Researcher: Which surface of the target does this nanobody cover?

Modeller: Mostly beta strands, along with a loop and the edge of a helix, on the UPF0212 protein ENP88_05795 from Archaeoglobi.

Researcher: The target sequence is: MPDYIVAVQVGWIVKKVKSVEDAIRIAIAEAGKKLSPDLSFVRINVGTLDCPKCGSTFKSAFLVSKTALVGLVLEMKVFNAQSKEHAERIAKREIGKRMPNIAIEVLDVKEI

The starting nanobody, numbered sequentially along its chain, is: EVQLVESGGGLVQAGGSLRLSCVASGIDFLSYSLAWYRQPPGNERDWVATIRYRRIYYADSVKGRFTVSRDNAKNTLYLQMNSLEPEDTATYYCWDRRNNIWGQGTLVTVSS

Here is the predicted structure of the unmutated complex.
């Protein structure tokens, strides 16, 4: 059965920060702690947004009054899944166990 | 090392079609995004379209006429250009935003 890599997006709230750069670092570190130790192989990156009018891209991180919302992308390798849909369900379930009350959106899946 | 090579440009009559190709090597497929830009003679580069994961975005000037697709097995990004107009005359470039790598460009000339 094939292996897959699944990319998902989660929204991460960081409180009491003074800069977007700090918020991104904190969000990545906190998400990494939630995934450790069983899912420490999952890669974590800050997400991006595209301007549909000009094609400019922005980091998915917004700071308002010392509270930031950071869009994180998690890339999880899923071994021995029956299909793309099965790999997506596994990734959402395993990440969701470690991140309760956080909405998870699948961005893409690729057989490897 | 990332390399992008465009091809498929040429001379075409208004109302015609062309398909451009961008062959990518050295790119981690899942975690990158690719874009098409174009540079009309004597002008700055303009954004045409972006593909990131399963999401595709188009500049308003090309929506409905241009289509981006991707062939993962060939590491190739395509730009299908239909209903071409003289204003579409430009050198078309493929761009890897993550590595800031541009291809050499392929010239498209649309005659009236």
């Amino acid at each position: 059965m094939p292996d897959y890599i699944v990319a998902v997006q989660v929204g991460w709230i960081v409180k009491k920060v003074k800069s977007v750069e700090d918020a991104i670092r904190i969000a990545i570190a906190e998400a990494g702690k939630k995934l450790s130790p069983d899912l420490s192989f999952v890669r974590i990156n800050v997400g991006t947004l595209d301007c549909p009018k000009c094609g400019s891209t922005f980091k998915s991180a917004f700071l308002v009054s010392k509270t930031a919302l950071v869009g994180l992308v998690l890339e999880m390798k899923v071994f021995n899944a029956q299909s793309k849909e099965h790999a997506e369900r596994i990734a959402k379930r395993e990440i969701g166990k470690r991140m309760p009350n956080i909405a998870i959106e699948v961005l893409d899946v690729k057989e490897i | 090392e990332v390399q992008l090579v465009e091809s498929g440009g040429g001379l075409v009559q208004a109302g015609g079609s062309l398909r451009l190709s961008c062959v990518a090597s050295g790119i981690d497929f899942l975690s990158y995004s690719l874009a098409w830009y174009r540079q009309p003679p004597g002008n700055e580069r303009d954004w045409v379209a972006t593909i990131r994961y399963r999401r595709i975005y188009y500049a308003d000037s090309v929506k409905g006429r241009f289509t981006v697709s991707r062939d993962n097995a060939k590491n190739t990004l395509y730009l299908q250009m239909n209903s071409l107009e003289p204003e579409d005359t430009a050198t078309y470039y493929c761009w890897d935003r993550r590595n800031n790598i541009w291809g050499q460009g392929t010239l498209v000339t649309v005659s009236s």

Modeller: All the structures and outcomes here are computed predictions, untested by experiment. Each mutant is made from, and compared with, the best binder so far, the working design.

Researcher: Is R97S/R98N, in CDR3, expected to enhance or reduce affinity?

Modeller: It is expected to enhance it greatly, and both changes enter the working design. Binder Arg97 hydrogen-bonds to and rests against target Thr57, which serine only grazes, while position 98 has no steady contact either way. Binder Arg52 gains packing against target Asp50. Shedding bulk or positive charge may help the binder settle, but neither change can be credited alone.

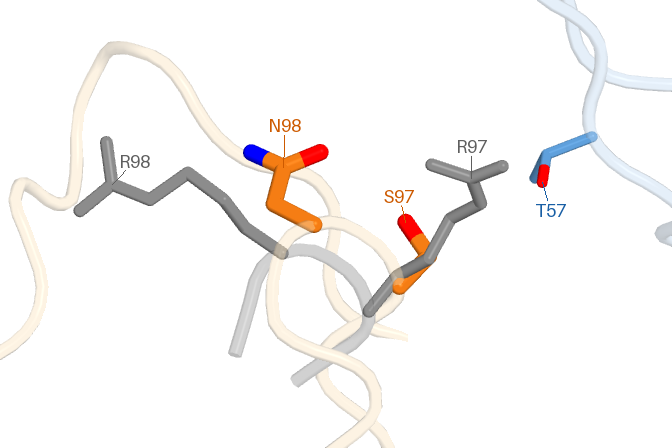
R97S/R98N near target Thr57, with old side chains gray, new ones orange and target residues blue. These views use one predicted model apiece and draw its polar contacts as dashes; the text goes by what most predictions agree on, which may be fewer bonds.

Researcher: Does L30F/S33D/R52F make the association less stable?

Modeller: Yes, it is predicted to be far less stable, with no reliable pose. In CDR1, Leu30 lies against target Ile5, Asp108 and Lys110, and Ser33 skims target Asp50, the salt-bridge partner of CDR2's Arg52. Removing that arginine while adding an acid nearby plausibly turns attraction into repulsion.

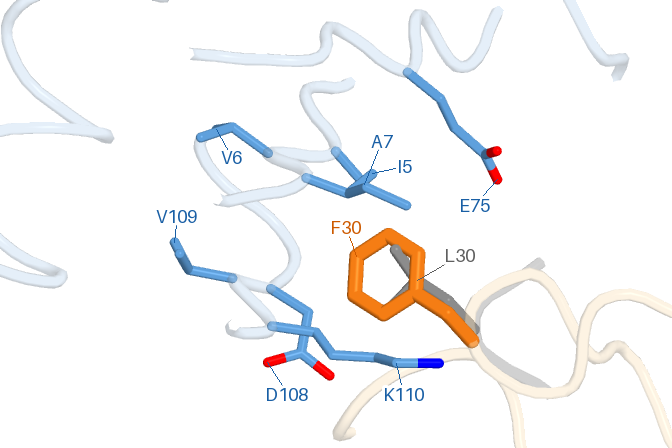
L30F among target Ile5, Ala7, Asp108 and Lys110.

Researcher: Would you expect S31E to destabilise the complex?

Modeller: No, the predicted complex is stabilised, and the change is kept. Ser31 in CDR1 hardly reaches target Glu75, whereas the longer glutamate hydrogen-bonds to target Asn45. Binder Phe29 and Leu30 also gain contact with target Val109 and Asn45 respectively, suggesting a better seated loop.

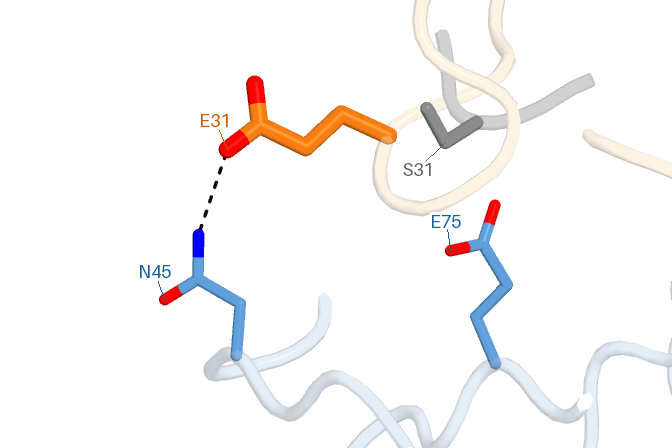
S31E beside target Asn45 and Glu75.

Researcher: Should R52K/R54K/Y57F, all in CDR2, raise or lower affinity?

Modeller: Predicted affinity falls steeply. Lys52 preserves the bridge to target Asp50, but Lys54 loses arginine's bridges to target Glu88 and Asp108 and its packing against Leu107. Phe57 keeps target Pro52 but leaves Asp50. Conserving charge and ring shape seems insufficient.

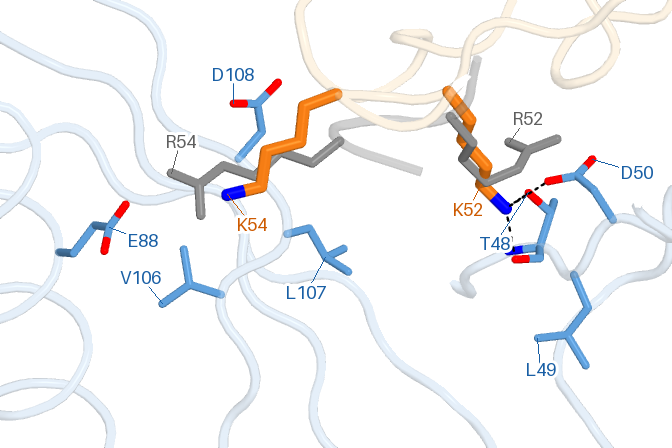
R52K/R54K with target Thr48, Asp50, Glu88 and Asp108.

Researcher: Does R54I weaken the association?

Modeller: Yes, severely in the prediction, and the binder cannot be placed with confidence. Isoleucine offers hydrophobic surface but cannot pair with target Glu88 or Asp108, so arginine's charge and reach probably matter.

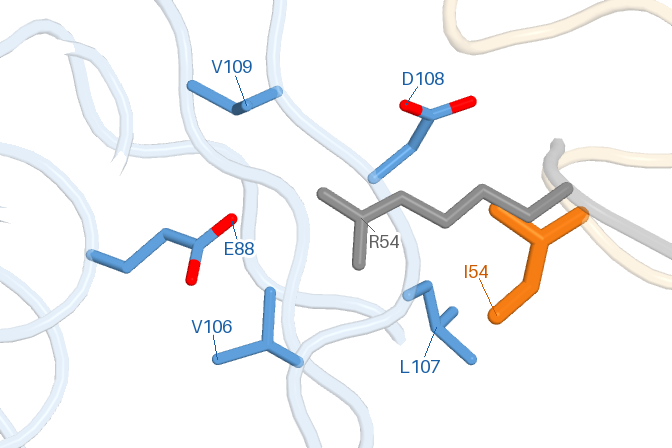
R54I near target Glu88, Leu107 and Asp108.

Researcher: Would Y53F/R55K, in CDR2, destabilise the complex?

Modeller: Yes, it is expected to. Phe53 lacks tyrosine's hydroxyl but still covers target Ala7, Leu107 and Asp108. Lys55 loses arginine's salt bridge to target Glu105, and the bridge from binder Asp60 to target Lys53 also goes. Those losses may contribute, though the changes are not separated here.

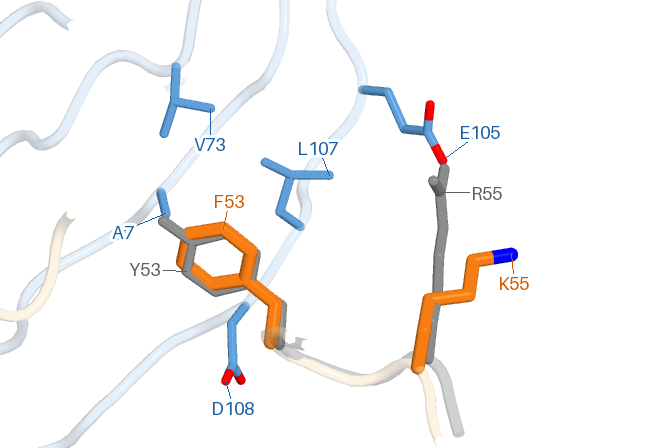
Y53F/R55K with target Ala7, Glu105, Leu107 and Asp108.

Researcher: Is Y58F expected to enhance or reduce affinity?

Modeller: It is expected to do neither, so Tyr58 stays. Either ring at this CDR2 position only brushes target Pro52, leaving the hydroxyl little apparent role.

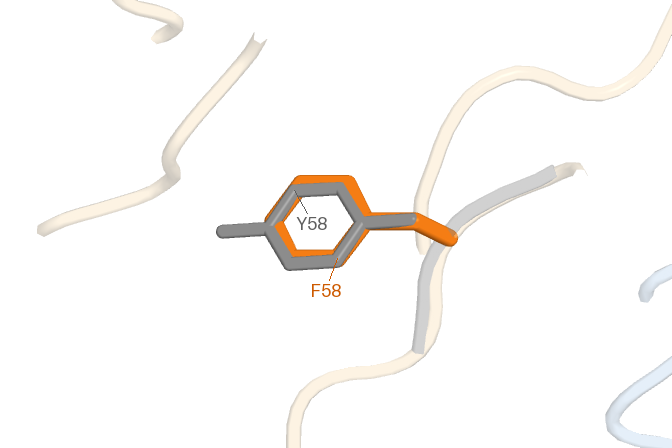
Y58F, with no target residue close enough to draw.

Researcher: Does T50A/R55E/S97I make the association less stable?

Modeller: Yes, much less in the prediction, and no dependable pose emerges. Binder Thr50 and Ser97 only skim target Asp50 and Thr57. Reversing the charge of Arg55, the partner of target Glu105, could introduce repulsion, although the other changes may share the blame.

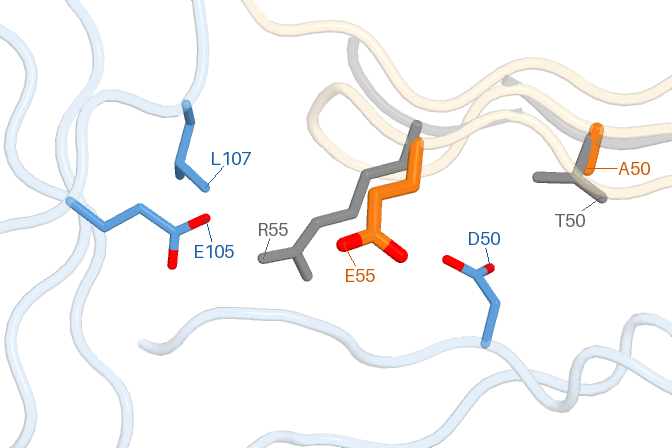
T50A/R55E laid onto the earlier design's pose, near target Asp50, Glu105 and Leu107.

Researcher: Would you expect F29K/L30F/Y57H to destabilise the complex?

Modeller: Yes, the modelled complex is strongly destabilised. Binder Phe29 spreads across target Ile5, Ala7, Asp108, Val109 and Lys110, while lysine merely grazes Lys110. Phe30 occupies that patch, leaving leucine's site around target Arg43 and Asn45. Binder Glu31 loses its hydrogen bond and approaches the like-charged target Glu75, and His57 loses target Asp50. Refilling the patch apparently cannot compensate.

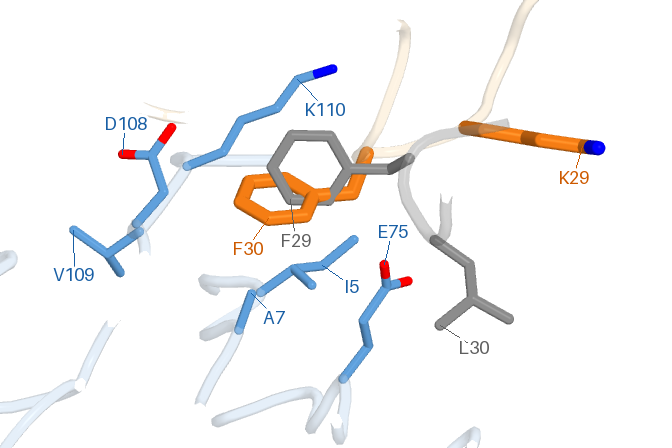
F29K/L30F near target Ile5, Ala7 and Lys110, with the old binder laid onto the new pose.

Researcher: Which way should R52F/I56K/S97R move affinity?

Modeller: Sharply down, by prediction, with no trustworthy pose. Binder Ile56 has no steady contact and Ser97 very little, but Arg52 bonds to the backbone of target Thr48 and pairs with Asp50. A phenylalanine side chain can do neither, making it a plausible cause.

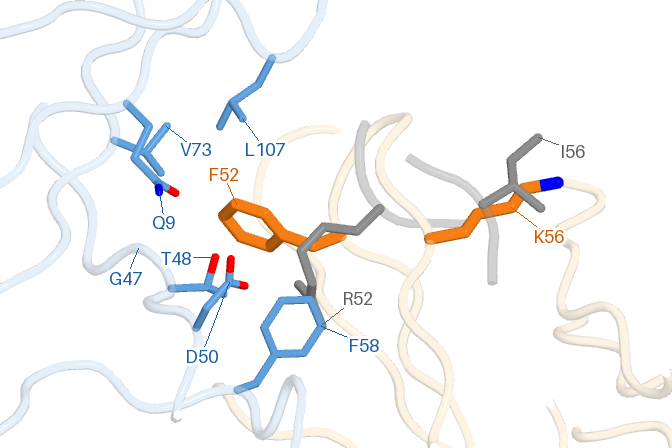
R52F/I56K near target Thr48, Asp50 and Phe58.

Researcher: Does Y53F/N100K loosen the association?

Modeller: Yes, it is predicted to be less stable. Phe53 retains tyrosine's packing partners, and CDR3 position 100 has no lasting contact before or after. The contacts do not explain this loss.

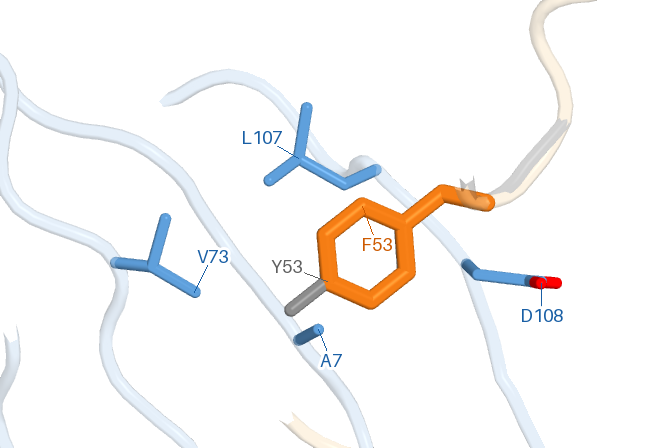
Y53F against target Ala7, Val73, Leu107 and Asp108.

Researcher: Would D28Y/Y53H destabilise the complex?

Modeller: Yes, a large destabilisation is predicted, and the pose becomes uncertain. Asp28 in CDR1 sits near the like-charged target Glu75 but forms a salt bridge with target Arg43, which tyrosine cannot replace. His53, smaller and more polar than tyrosine, may also suit target Ala7 and Leu107 poorly.

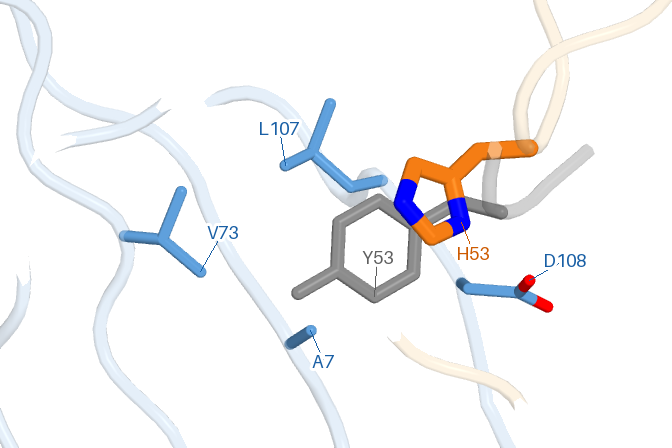
Y53H beside target Ala7, Val73, Leu107 and Asp108.

Researcher: Is R54H/S97G likely to enhance or reduce affinity?

Modeller: It is expected to reduce it greatly. His54 touches target Asp108 but loses the salt bridges, as might be expected of a shorter, mostly neutral side chain. Gly97 gives up a marginal contact, and binder Phe29 loses target Ile5, Ala7 and Asp108.

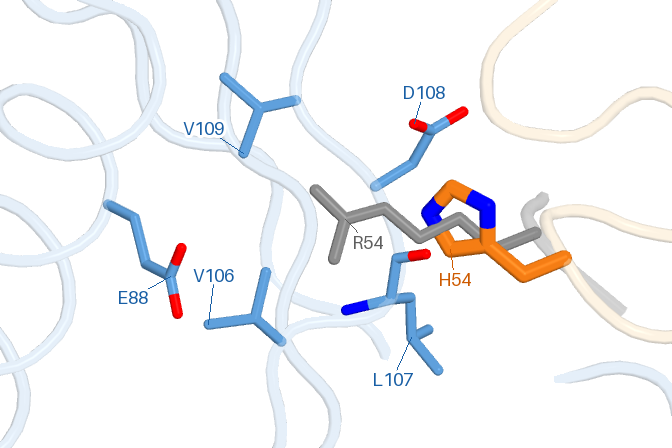
R54H near target Glu88, Leu107 and Asp108.

Researcher: Does F29R/Y53Q/Y57F make the association less stable?

Modeller: Yes, far less as modelled, and the binder shifts. Arg29 leaves phenylalanine's patch for target Asn45, Gln53 retains only target Asp108, and Phe57 keeps tyrosine's partners. Polar replacements at 29 and 53 probably cover the hydrophobic surface poorly.

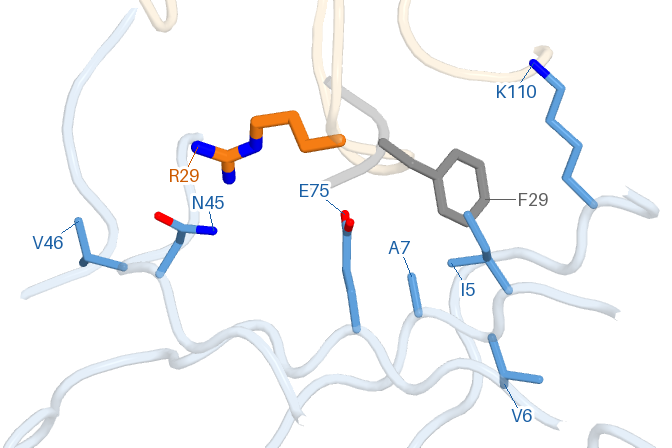
F29R with target Ile5, Ala7, Asn45 and Lys110.

Researcher: Would you expect Y53M to destabilise the complex?

Modeller: Yes, the predicted loss is large. Methionine reaches the same target residues as tyrosine, though binder Glu31 loses its bond to target Asn45. A flat, rigid ring may support the interface in a way a flexible chain cannot.

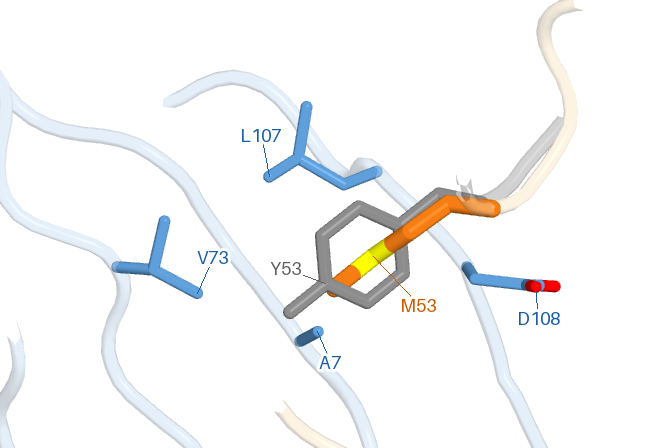
Y53M against target Ala7, Val73, Leu107 and Asp108.

Researcher: Should Y53E raise or lower affinity?

Modeller: Computed affinity drops sharply, and no convincing pose remains. Glutamate would replace the ring with a negative charge beside hydrophobic target Leu107 and acidic Asp108, probably a mismatch with both.

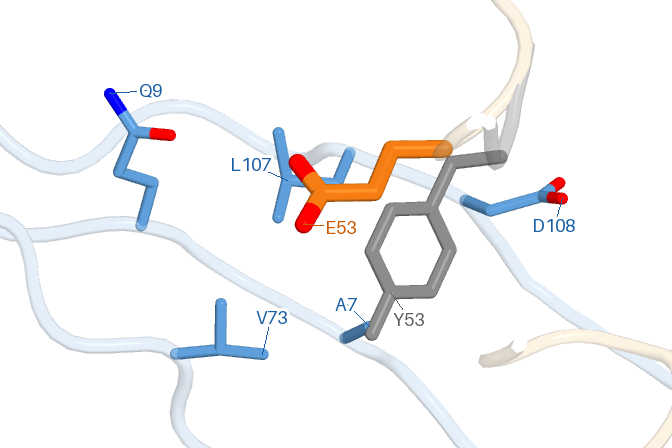
Y53E laid onto the earlier design's pose, near target Ala7, Leu107 and Asp108.

Researcher: Does F29G/Y58I weaken the association?

Modeller: Yes, it is predicted to be weaker. Gly29 has no side chain to fill phenylalanine's patch, while Ile58 remains peripheral. Binder Leu30 moves from target Arg43 and Asn45 onto Ile5, Ala7 and Lys110, perhaps cushioning the loss.

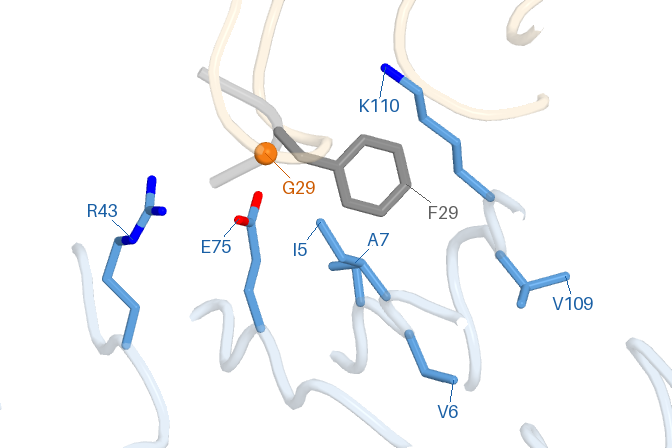
F29G near target Ile5, Ala7, Glu75 and Lys110.

Researcher: Would E31S/S97R/N100G destabilise the complex?

Modeller: Yes, substantially in the prediction. Ser31 loses the bond to target Asn45, and binder Phe29 and Leu30 shed some packing. Arg97 again rests against target Thr57, and Gly100, like asparagine, makes no steady contact. Undoing two retained changes probably costs more than the recovered contact offers.

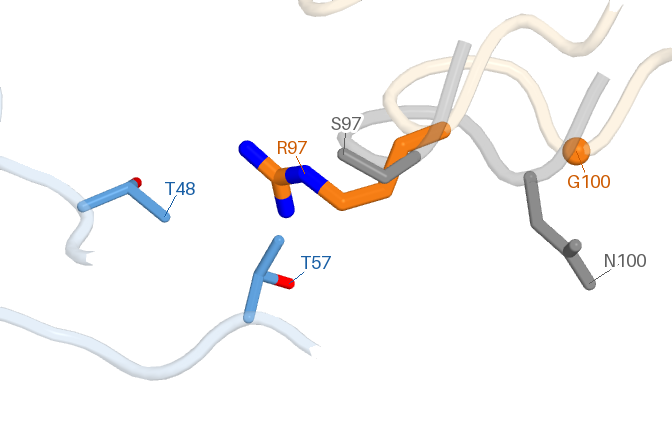
S97R/N100G with target Thr48 and Thr57.

Researcher: Is Y53F/R55K/Y57I expected to enhance or reduce affinity?

Modeller: It is expected to enhance it, and all three changes are kept. Phe53 adds target Val73, Lys55 loses target Glu105, and Ile57 keeps target Asp50 but leaves Pro52. Binder Arg54 trades its salt bridge with target Asp108 for a backbone hydrogen bond, and binder Leu30 and Asn72 gain target Glu75 and Lys110 respectively. Since Y53F/R55K alone fares worse, Y57I makes the difference in this background, perhaps because its smaller side chain lets CDR2 reseat.

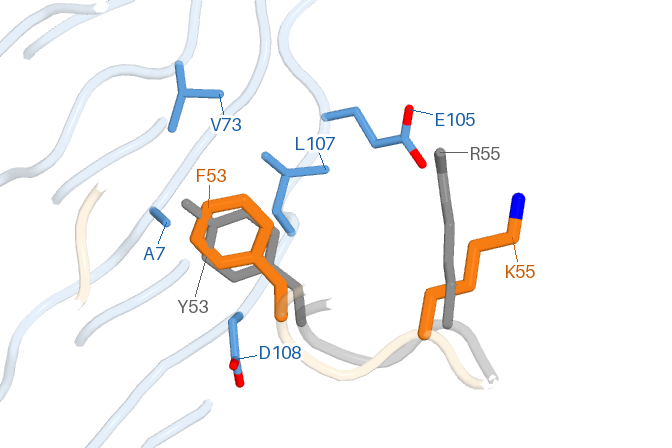
Y53F/R55K with target Ala7, Val73, Glu105, Leu107 and Asp108.

Researcher: Which design is best overall?

Modeller: The one carrying S31E/Y53F/R55K/Y57I/R97S/R98N, which has a confidently modelled interface and is predicted to bind far better than the start. Its sequence is: EVQLVESGGGLVQAGGSLRLSCVASGIDFLEYSLAWYRQPPGNERDWVATIRFRKIIYADSVKGRFTVSRDNAKNTLYLQMNSLEPEDTATYYCWDSNNNIWGQGTLVTVSS

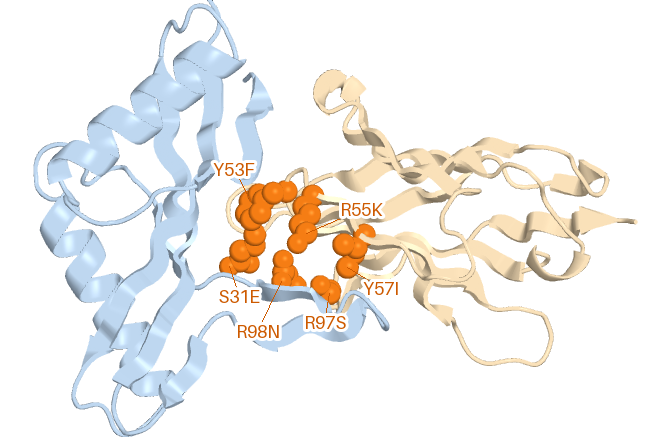
The whole final complex, target pale blue and binder pale orange, with side chains that differ from the start as orange spheres.

Researcher: What does this target want from a binder?

Modeller: The predictions favor aromatic packing flanked by charged and polar partners. Binder Phe29 covers the patch around target Ile5 and Val109, and phenylalanine or tyrosine at 53, depending on its neighbours, covers target Ala7 and Leu107. Arginines at 52 and 54 meet target Asp50 and Glu88. Binder Asp28 pairs with target Arg43 and Glu31 bonds to target Asn45, with Leu30 packed alongside. Framework Trp47 lies on the target loop from Pro52 to Gly55, though no mutant probes it.

They also favor Ile57 alongside Phe53 and Lys55, and the small, neutral pair Ser97 and Asn98 over arginines. They disfavor replacing Arg54 or putting a nonaromatic residue at 53. Mutants lacking Phe29 or Arg52, or adding acids near target Asp50 or Glu105, also fare poorly, although that evidence comes only from combined changes.